# Shaping a minibinder against the thioesterase FadM

An arginine stands on a helix of the long-chain acyl-CoA thioesterase FadM, with a glutamate to one side and a cluster of hydrophobic side chains to the other. This mixed surface is the target of a 90-residue minibinder. All structures and outcomes here come from computational predictions of the interface, and none is measured.

Target sequence: MQRFKEQHPIHTDITVAWADMDALQHVNNVVYLRYFEIARIDFLNKINQFDTIKPGDVGPVISENNIRYKRPVTFPDTLTVGITISDIKSDRFMMNYSVYSHAQQAVTTTGYSQVVMFDFKTGQKAAITEPLLSALHQFA

Starting binder: SKAILEELARMFKMSFLMSSDNASEYIVEEIIEFLEEVKESIESGGSGEYGGENKEENIKYVEKMISLLKQKNRFEAMKVFVEWVEFLEN

On the binder's first helix, M14 and L17 meet target I41 and F50, while F16 forms a backbone hydrogen bond with target strand residue I62. In the following loop, binder S19 reaches target E37 and the arginine, R40. The binder's fourth helix lies against the target loops carrying P55, F120 and K121. Mutations always refer to the binder, and the starting design serves as the first lead.

## Design 1: S20->E + A23->S

Loop residue S20 and helix 2 residue A23 both graze target E37. The variant's predicted engagement with the target likely fades relative to the current lead.

The binder cannot be placed reliably, so its new contacts are unknown. A glutamate beside target E37 plausibly brings charge repulsion, although the paired mutations cannot be judged separately. Neither is kept.

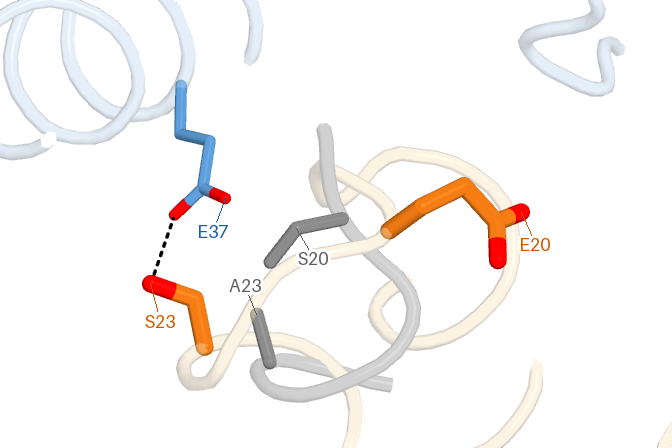
S20->E and A23->S near target E37, with old side chains in gray, new ones in orange and target residues in blue. The close-ups each come from a single predicted structure, whose polar contacts are dashed; the text counts only contacts that most of the models share.

## Design 2: M11->Q + I27->L

Neither M11 in helix 1 nor I27 in helix 2 touches the target consistently. On this prediction, M11->Q + I27->L would make binding weaker.

No dependable bound arrangement emerges, and the contacts do not explain the loss. These hydrophobic residues may support the binder's own fold. The current lead stands.

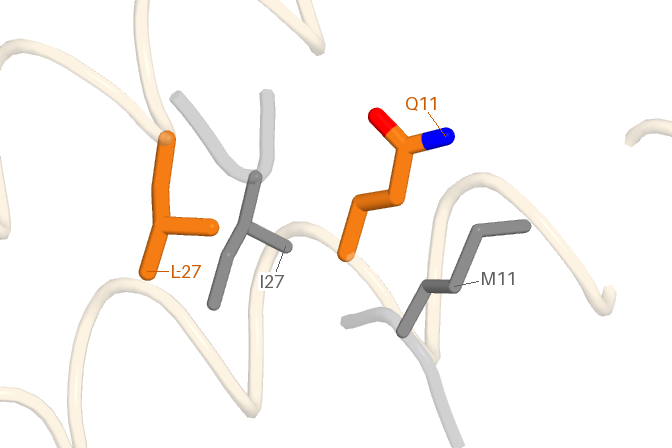
M11->Q and I27->L, with no target residue close enough to draw.

## Design 3: L17->E + S20->L

L17, at the end of helix 1, nestles among target I41, L44, F50, P60 and I62, and its backbone hydrogen-bonds to R40. Binder S20 brushes target E37. Following L17->E + S20->L, this binder is predicted to bind much more weakly.

Its position becomes uncertain. The likeliest cause is the carboxylate at 17, which would have to shed water to enter a hydrophobic pocket. Both mutations are dropped.

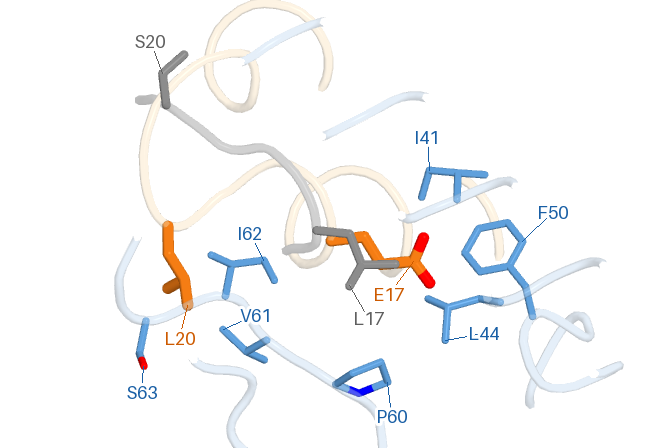
L17->E and S20->L, laid onto the earlier design's pose, with target I41, L44, F50, P60 and I62.

## Design 4: K13->Q + F16->L

In helix 1, K13 hydrogen-bonds to the backbone of target D51 and rests against T52 and I53. The ring of binder F16 contacts target V61 and F120. The variant probably binds far worse, according to the model.

No trustworthy complex results. Glutamine loses lysine's charge and some of its reach, while leucine offers less surface than an aromatic ring, and either loss could matter. The current lead is unchanged.

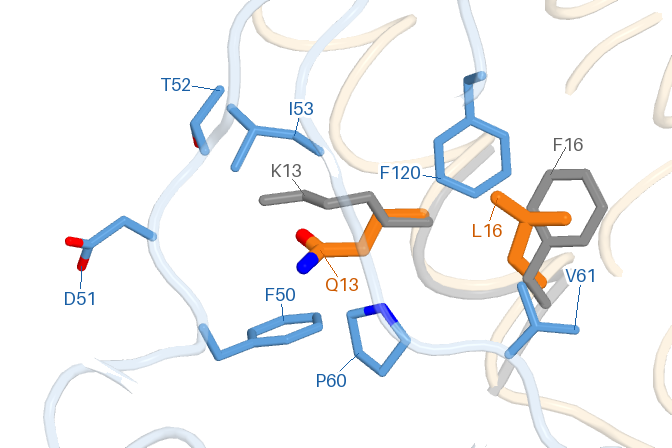
K13->Q and F16->L, laid onto the earlier design's pose, with target D51, T52, I53, V61 and F120.

## Design 5: L17->F + F75->Q + V82->F

L17 occupies the hydrophobic pocket. On helix 4, F75 meets target F118 and F120, and V82 meets target G56 and K121. Under these mutations, predicted binding is far worse.

The new contacts cannot be assigned with confidence. Phenylalanine may crowd positions 17 and 82, while glutamine at 75 gives up contact between aromatic rings. None is carried forward.

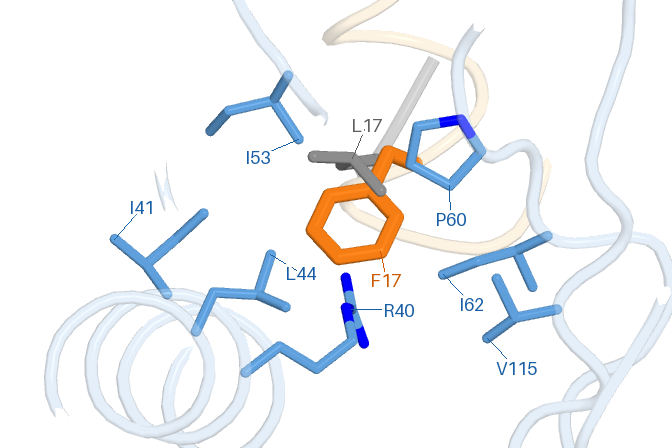
L17->F among target R40, I41, L44, P60 and I62.

## Design 6: F16->W + F81->Y + V82->Y

F16 lies against target V61 and F120. On helix 4, F81 covers target P55, and V82 adjoins target G56 and K121. The variant's modelled engagement with the target likely fades sharply.

The binder finds no well-defined placement. Every replacement is larger than the original, so crowding is a reasonable inference, especially where the helix approaches the backbone of a target glycine. The current lead remains.

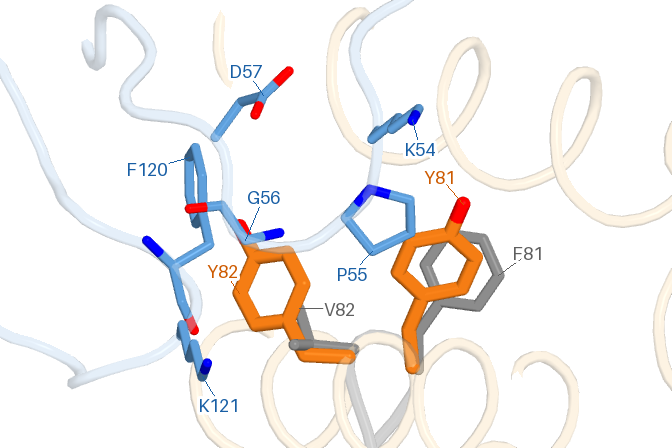
F81->Y and V82->Y, laid onto the earlier design's pose, with target P55, G56, F120 and K121.

## Design 7: F16->L + F75->Y

F16 and F75 converge on target F120 from different helices, and also touch target V61 and F118, respectively. On this prediction, F16->L + F75->Y would make binding much weaker.

The bound geometry is unresolved. Both mutations look conservative, but one removes a ring from an aromatic cluster and the other adds a hydroxyl that may find no partner there. Both are discarded.

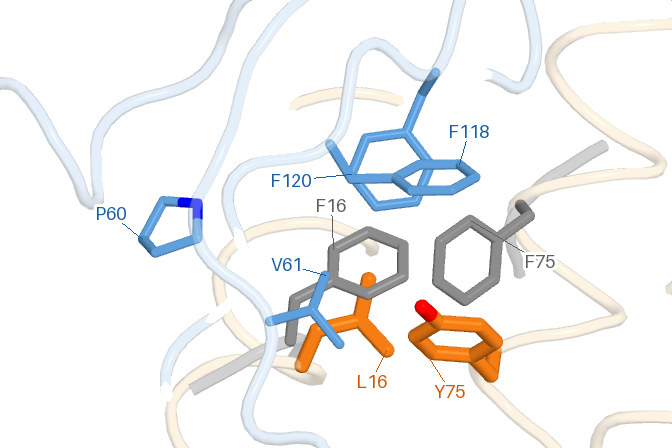
F16->L and F75->Y beside target P60, V61, F118 and F120.

## Design 8: K13->Y + F75->L

K13 contacts the target loop from D51 to I53, and F75 leans on target F118 and F120. Following K13->Y + F75->L, this binder is expected to bind far more weakly.

No reliable contacts can be read. Tyrosine replaces a flexible cation with a rigid ring, which may suit the loop poorly, and leucine may cover the target's phenylalanines less fully. The current lead holds.

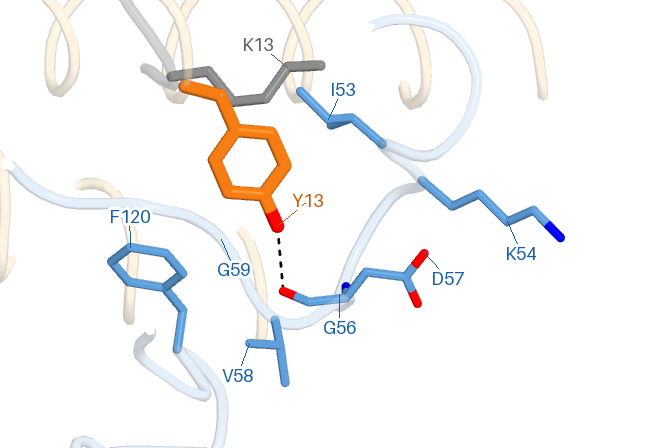
K13->Y near target I53, K54, G56, D57 and F120.

## Design 9: F75->L + V82->I + E86->D

All these positions lie on helix 4. F75 touches target F118 and F120, V82 touches target G56 and K121, and E86 forms a salt bridge with that lysine. By computation, the variant probably binds far worse.

Its placement is unsettled. Each mutation keeps the broad chemical class, which suggests that shape matters here: aspartate, for instance, retains the charge but may fall short of target K121. The set is rejected.

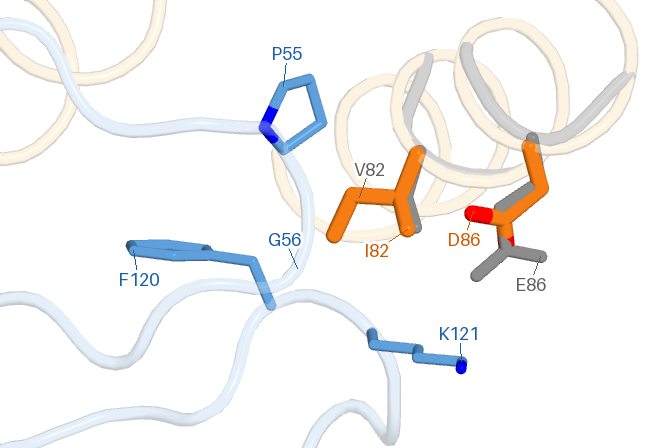
V82->I and E86->D, laid onto the earlier design's pose, with target P55, G56, F120 and K121.

## Design 10: E6->K + K13->R

E6 in helix 1 has no persistent target contact. K13 hydrogen-bonds to the backbone of target D51 and lies along T52 and I53. Under E6->K + K13->R, predicted binding is better.

R13 forms a salt bridge with target D51 and hydrogen-bonds to the backbone of F50 and I53. Arginine's broad guanidinium group can serve several acceptors at once, a plausible advantage against an exposed loop. Binder K6 has no steady partner, but a contribution from its charge cannot be excluded. This design becomes the current lead.

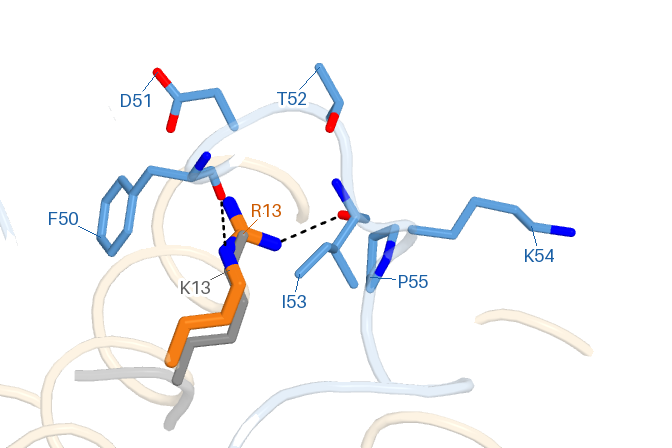
K13->R beside the target segment from F50 to P55.

## Design 11: R13->Q + L17->F + S19->D

R13 holds the target loop around D51, and L17 fills the hydrophobic pocket. Binder loop residue S19 hydrogen-bonds to target L33, E37, R40 and N65. The variant's predicted engagement likely falls steeply from that of the current lead.

The model yields no convincing complex. Glutamine cannot form arginine's salt bridge, phenylalanine may overfill the pocket, and aspartate brings negative charge close to target E37. Any of these could contribute, and none is kept.

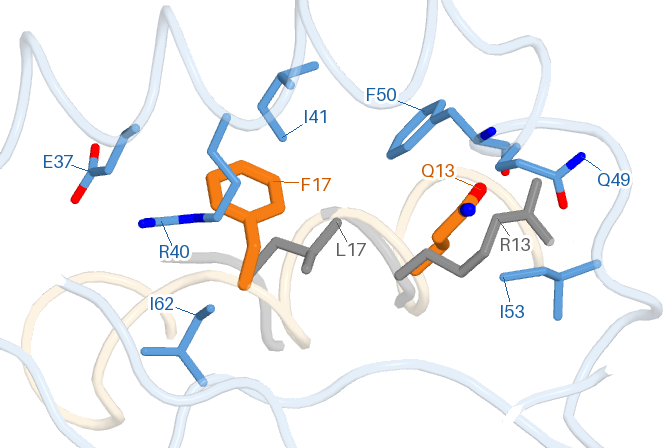
R13->Q and L17->F, laid onto the earlier design's pose, with target R40, I41, F50, I53 and I62.

## Design 12: A9->S + A23->S + E83->D

A9 in helix 1 rests against target P55, A23 in helix 2 just reaches target E37, and E83 in helix 4 has no regular target contact. In the prediction, the variant probably binds better.

S23 now hydrogen-bonds to target E37, S9 only skims target I53 and P55, and D83 stays uninvolved. Elsewhere, binder R13 gains a hydrogen bond to the backbone of target K54, and L17 settles against target R40. The new hydroxyl at 23 is an attractive explanation, though it is not isolated. The same mutation appears in design 1, where S20->E may have outweighed it. All three mutations enter the current lead.

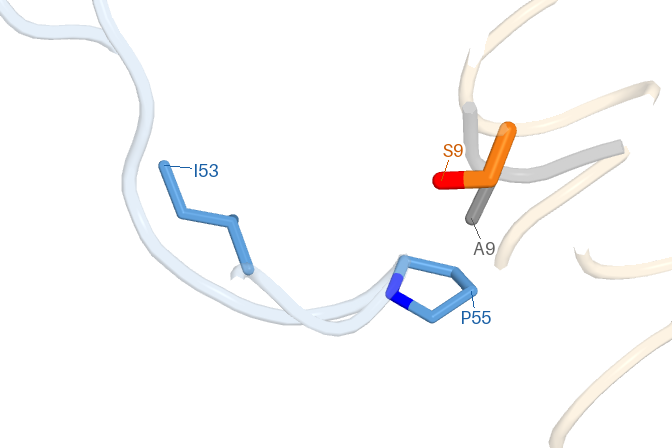
A9->S beside target I53 and P55.

## Design 13: S20->D + S23->Y

S20 lightly contacts target L33 and E37, while S23 hydrogen-bonds to that glutamate. On this prediction, S20->D + S23->Y would make binding weaker.

D20 only grazes target L33, Y23 makes no lasting contact, and binder S19 loses its packing against target E37. As in design 1, an acid at 20 may repel the glutamate, and tyrosine is probably too long to put its hydroxyl where serine does. The current lead keeps both serines.

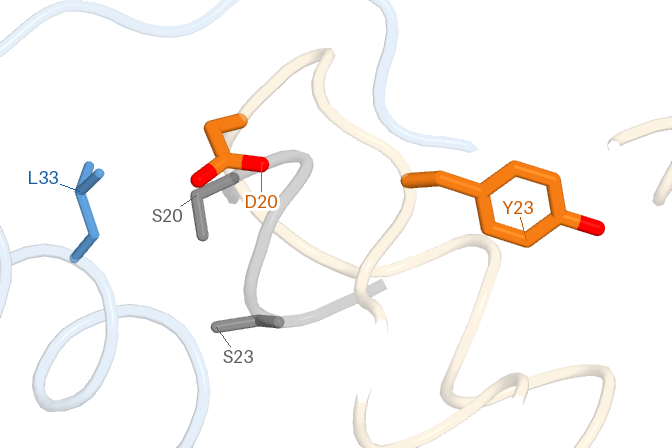
S20->D and S23->Y near target L33, with the old binder laid onto the new pose.

## Design 14: F75->W + V82->Y

On helix 4, F75 sits against target F118 and F120, and V82 against target G56 and K121. Following F75->W + V82->Y, this binder is predicted to bind much more weakly.

Where it sits is no longer clear. The larger rings may hold the helix away from the target loops. Since smaller residues at 75 also accompany losses, that position may need a particular shape. Neither mutation is retained.

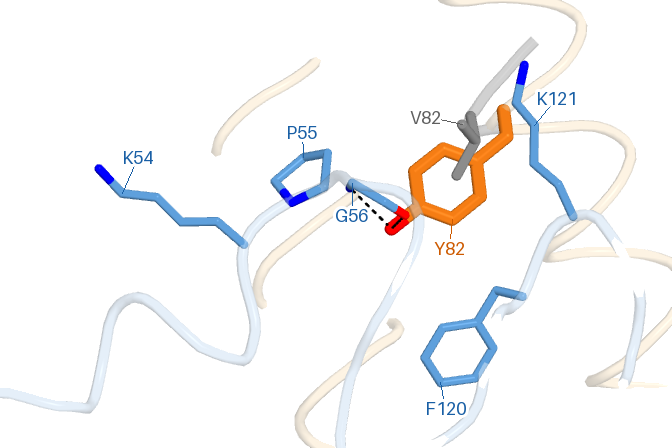
V82->Y near target K54, P55, G56, F120 and K121.

## Design 15: L17->F + F75->Q

L17 is surrounded by target R40, I41, L44, F50, P60 and I62, while F75 joins target F118 and F120. As modelled, the variant probably binds far worse.

The new interface is too uncertain to describe. These mutations recur from design 5, now with V82 intact, so a large loss does not require a change at 82. Pocket crowding and lost aromatic contact both remain possible causes. The current lead stands.

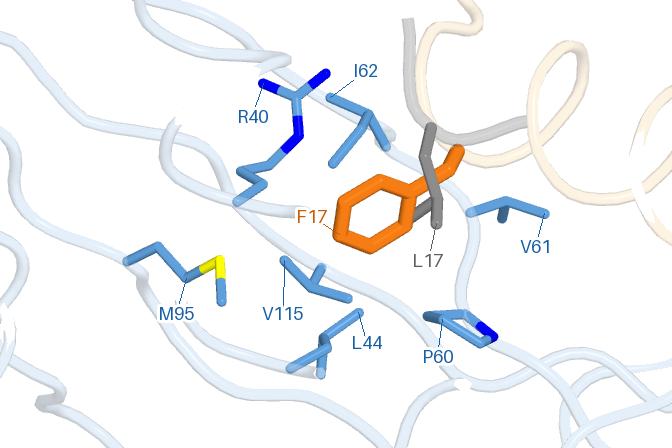
L17->F among target R40, L44, P60, I62, M95 and V115.

## Design 16: R13->H + F75->Y + E86->Q

In the current lead, R13 lies against target F50 and I53 and hydrogen-bonds to the backbone of K54, P55 and D57. Binder F75 meets target F118 and F120, and E86 pairs with target K121. Under these mutations, computed binding is far worse.

No credible docking emerges. Histidine is shorter than arginine and mostly neutral, tyrosine adds polarity to the aromatic cluster, and glutamine removes the charge needed for the salt bridge. These costs may combine, and the set is dropped.

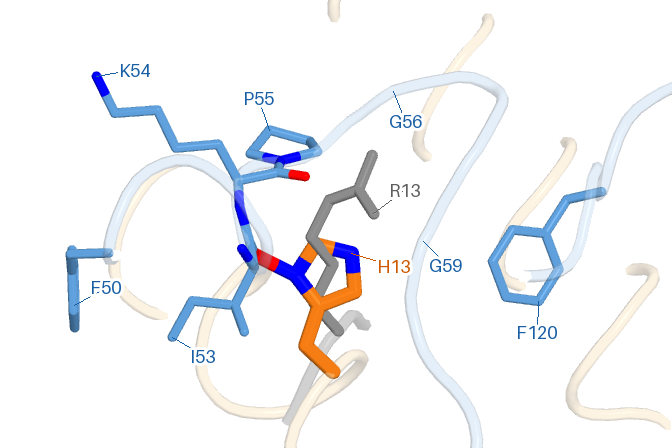
R13->H beside target F50, I53, K54, P55 and G56.

## Design 17: S24->I + E76->K

Neither S24 in helix 2 nor E76 in helix 4 makes sustained contact with the target. The variant's predicted engagement with the target likely intensifies.

The new side chains also lack steady target contacts, so direct interaction does not explain the gain. Elsewhere, binder S9, M18 and S20 close against target P55, I41 and L33, respectively, while the backbone of binder S19 loses its hydrogen bond to target N65. A small adjustment of the binder's fold or charge may be responsible. Both mutations are kept.

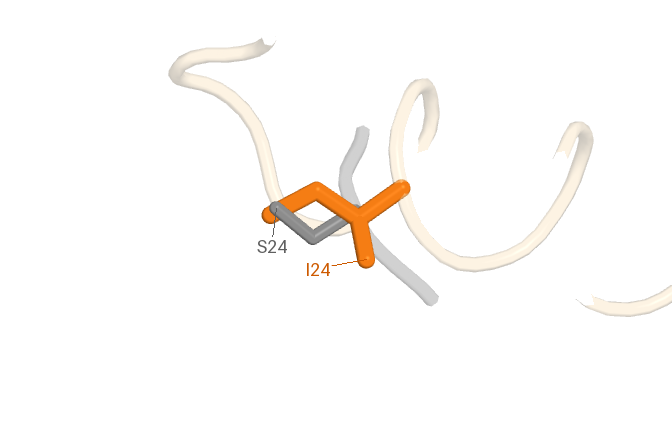
S24->I, with no target residue close enough to draw.

## What FadM wants from a binder

Design 17 is the best overall, with a confidently modelled interface and far better predicted binding than the start. It carries E6->K + A9->S + K13->R + A23->S + S24->I + E76->K + E83->D.

Final binder: SKAILKELSRMFRMSFLMSSDNSIEYIVEEIIEFLEEVKESIESGGSGEYGGENKEENIKYVEKMISLLKQKNRFKAMKVFVDWVEFLEN

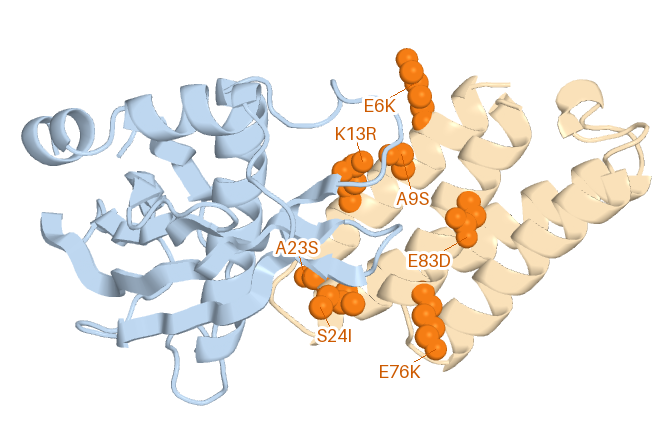
The whole final complex, with the target in pale blue, the binder in pale orange and side chains that differ from the start as orange spheres.

Because mutations always come in groups here, preferences at single positions are inferences. The predictions favor a closely fitted hydrophobic center: binder L17 in the pocket around target I41, L44 and F50, flanked by binder M14 and M18, with phenylalanines at 16 and 75 against target V61 and F120. Along helix 4, they favor F81 over target P55, a compact valine at 82 and a glutamate at 86 that reaches target K121.

At the polar edge, the predictions favor serines at 19, 20 and 23, all hydrogen-bonding with target E37, with the side chain of S19 also reaching target R40 and N65. Arginine is favored at 13, although its loop partners shift between models and it is not among the final design's main contacts.

The predictions disfavor acids near target E37, charge or extra bulk at 17, larger side chains at 82, and even conservative replacements of F16 or F75. Every predicted gain leaves the hydrophobic center intact and comes from mutations at its rim or away from the interface.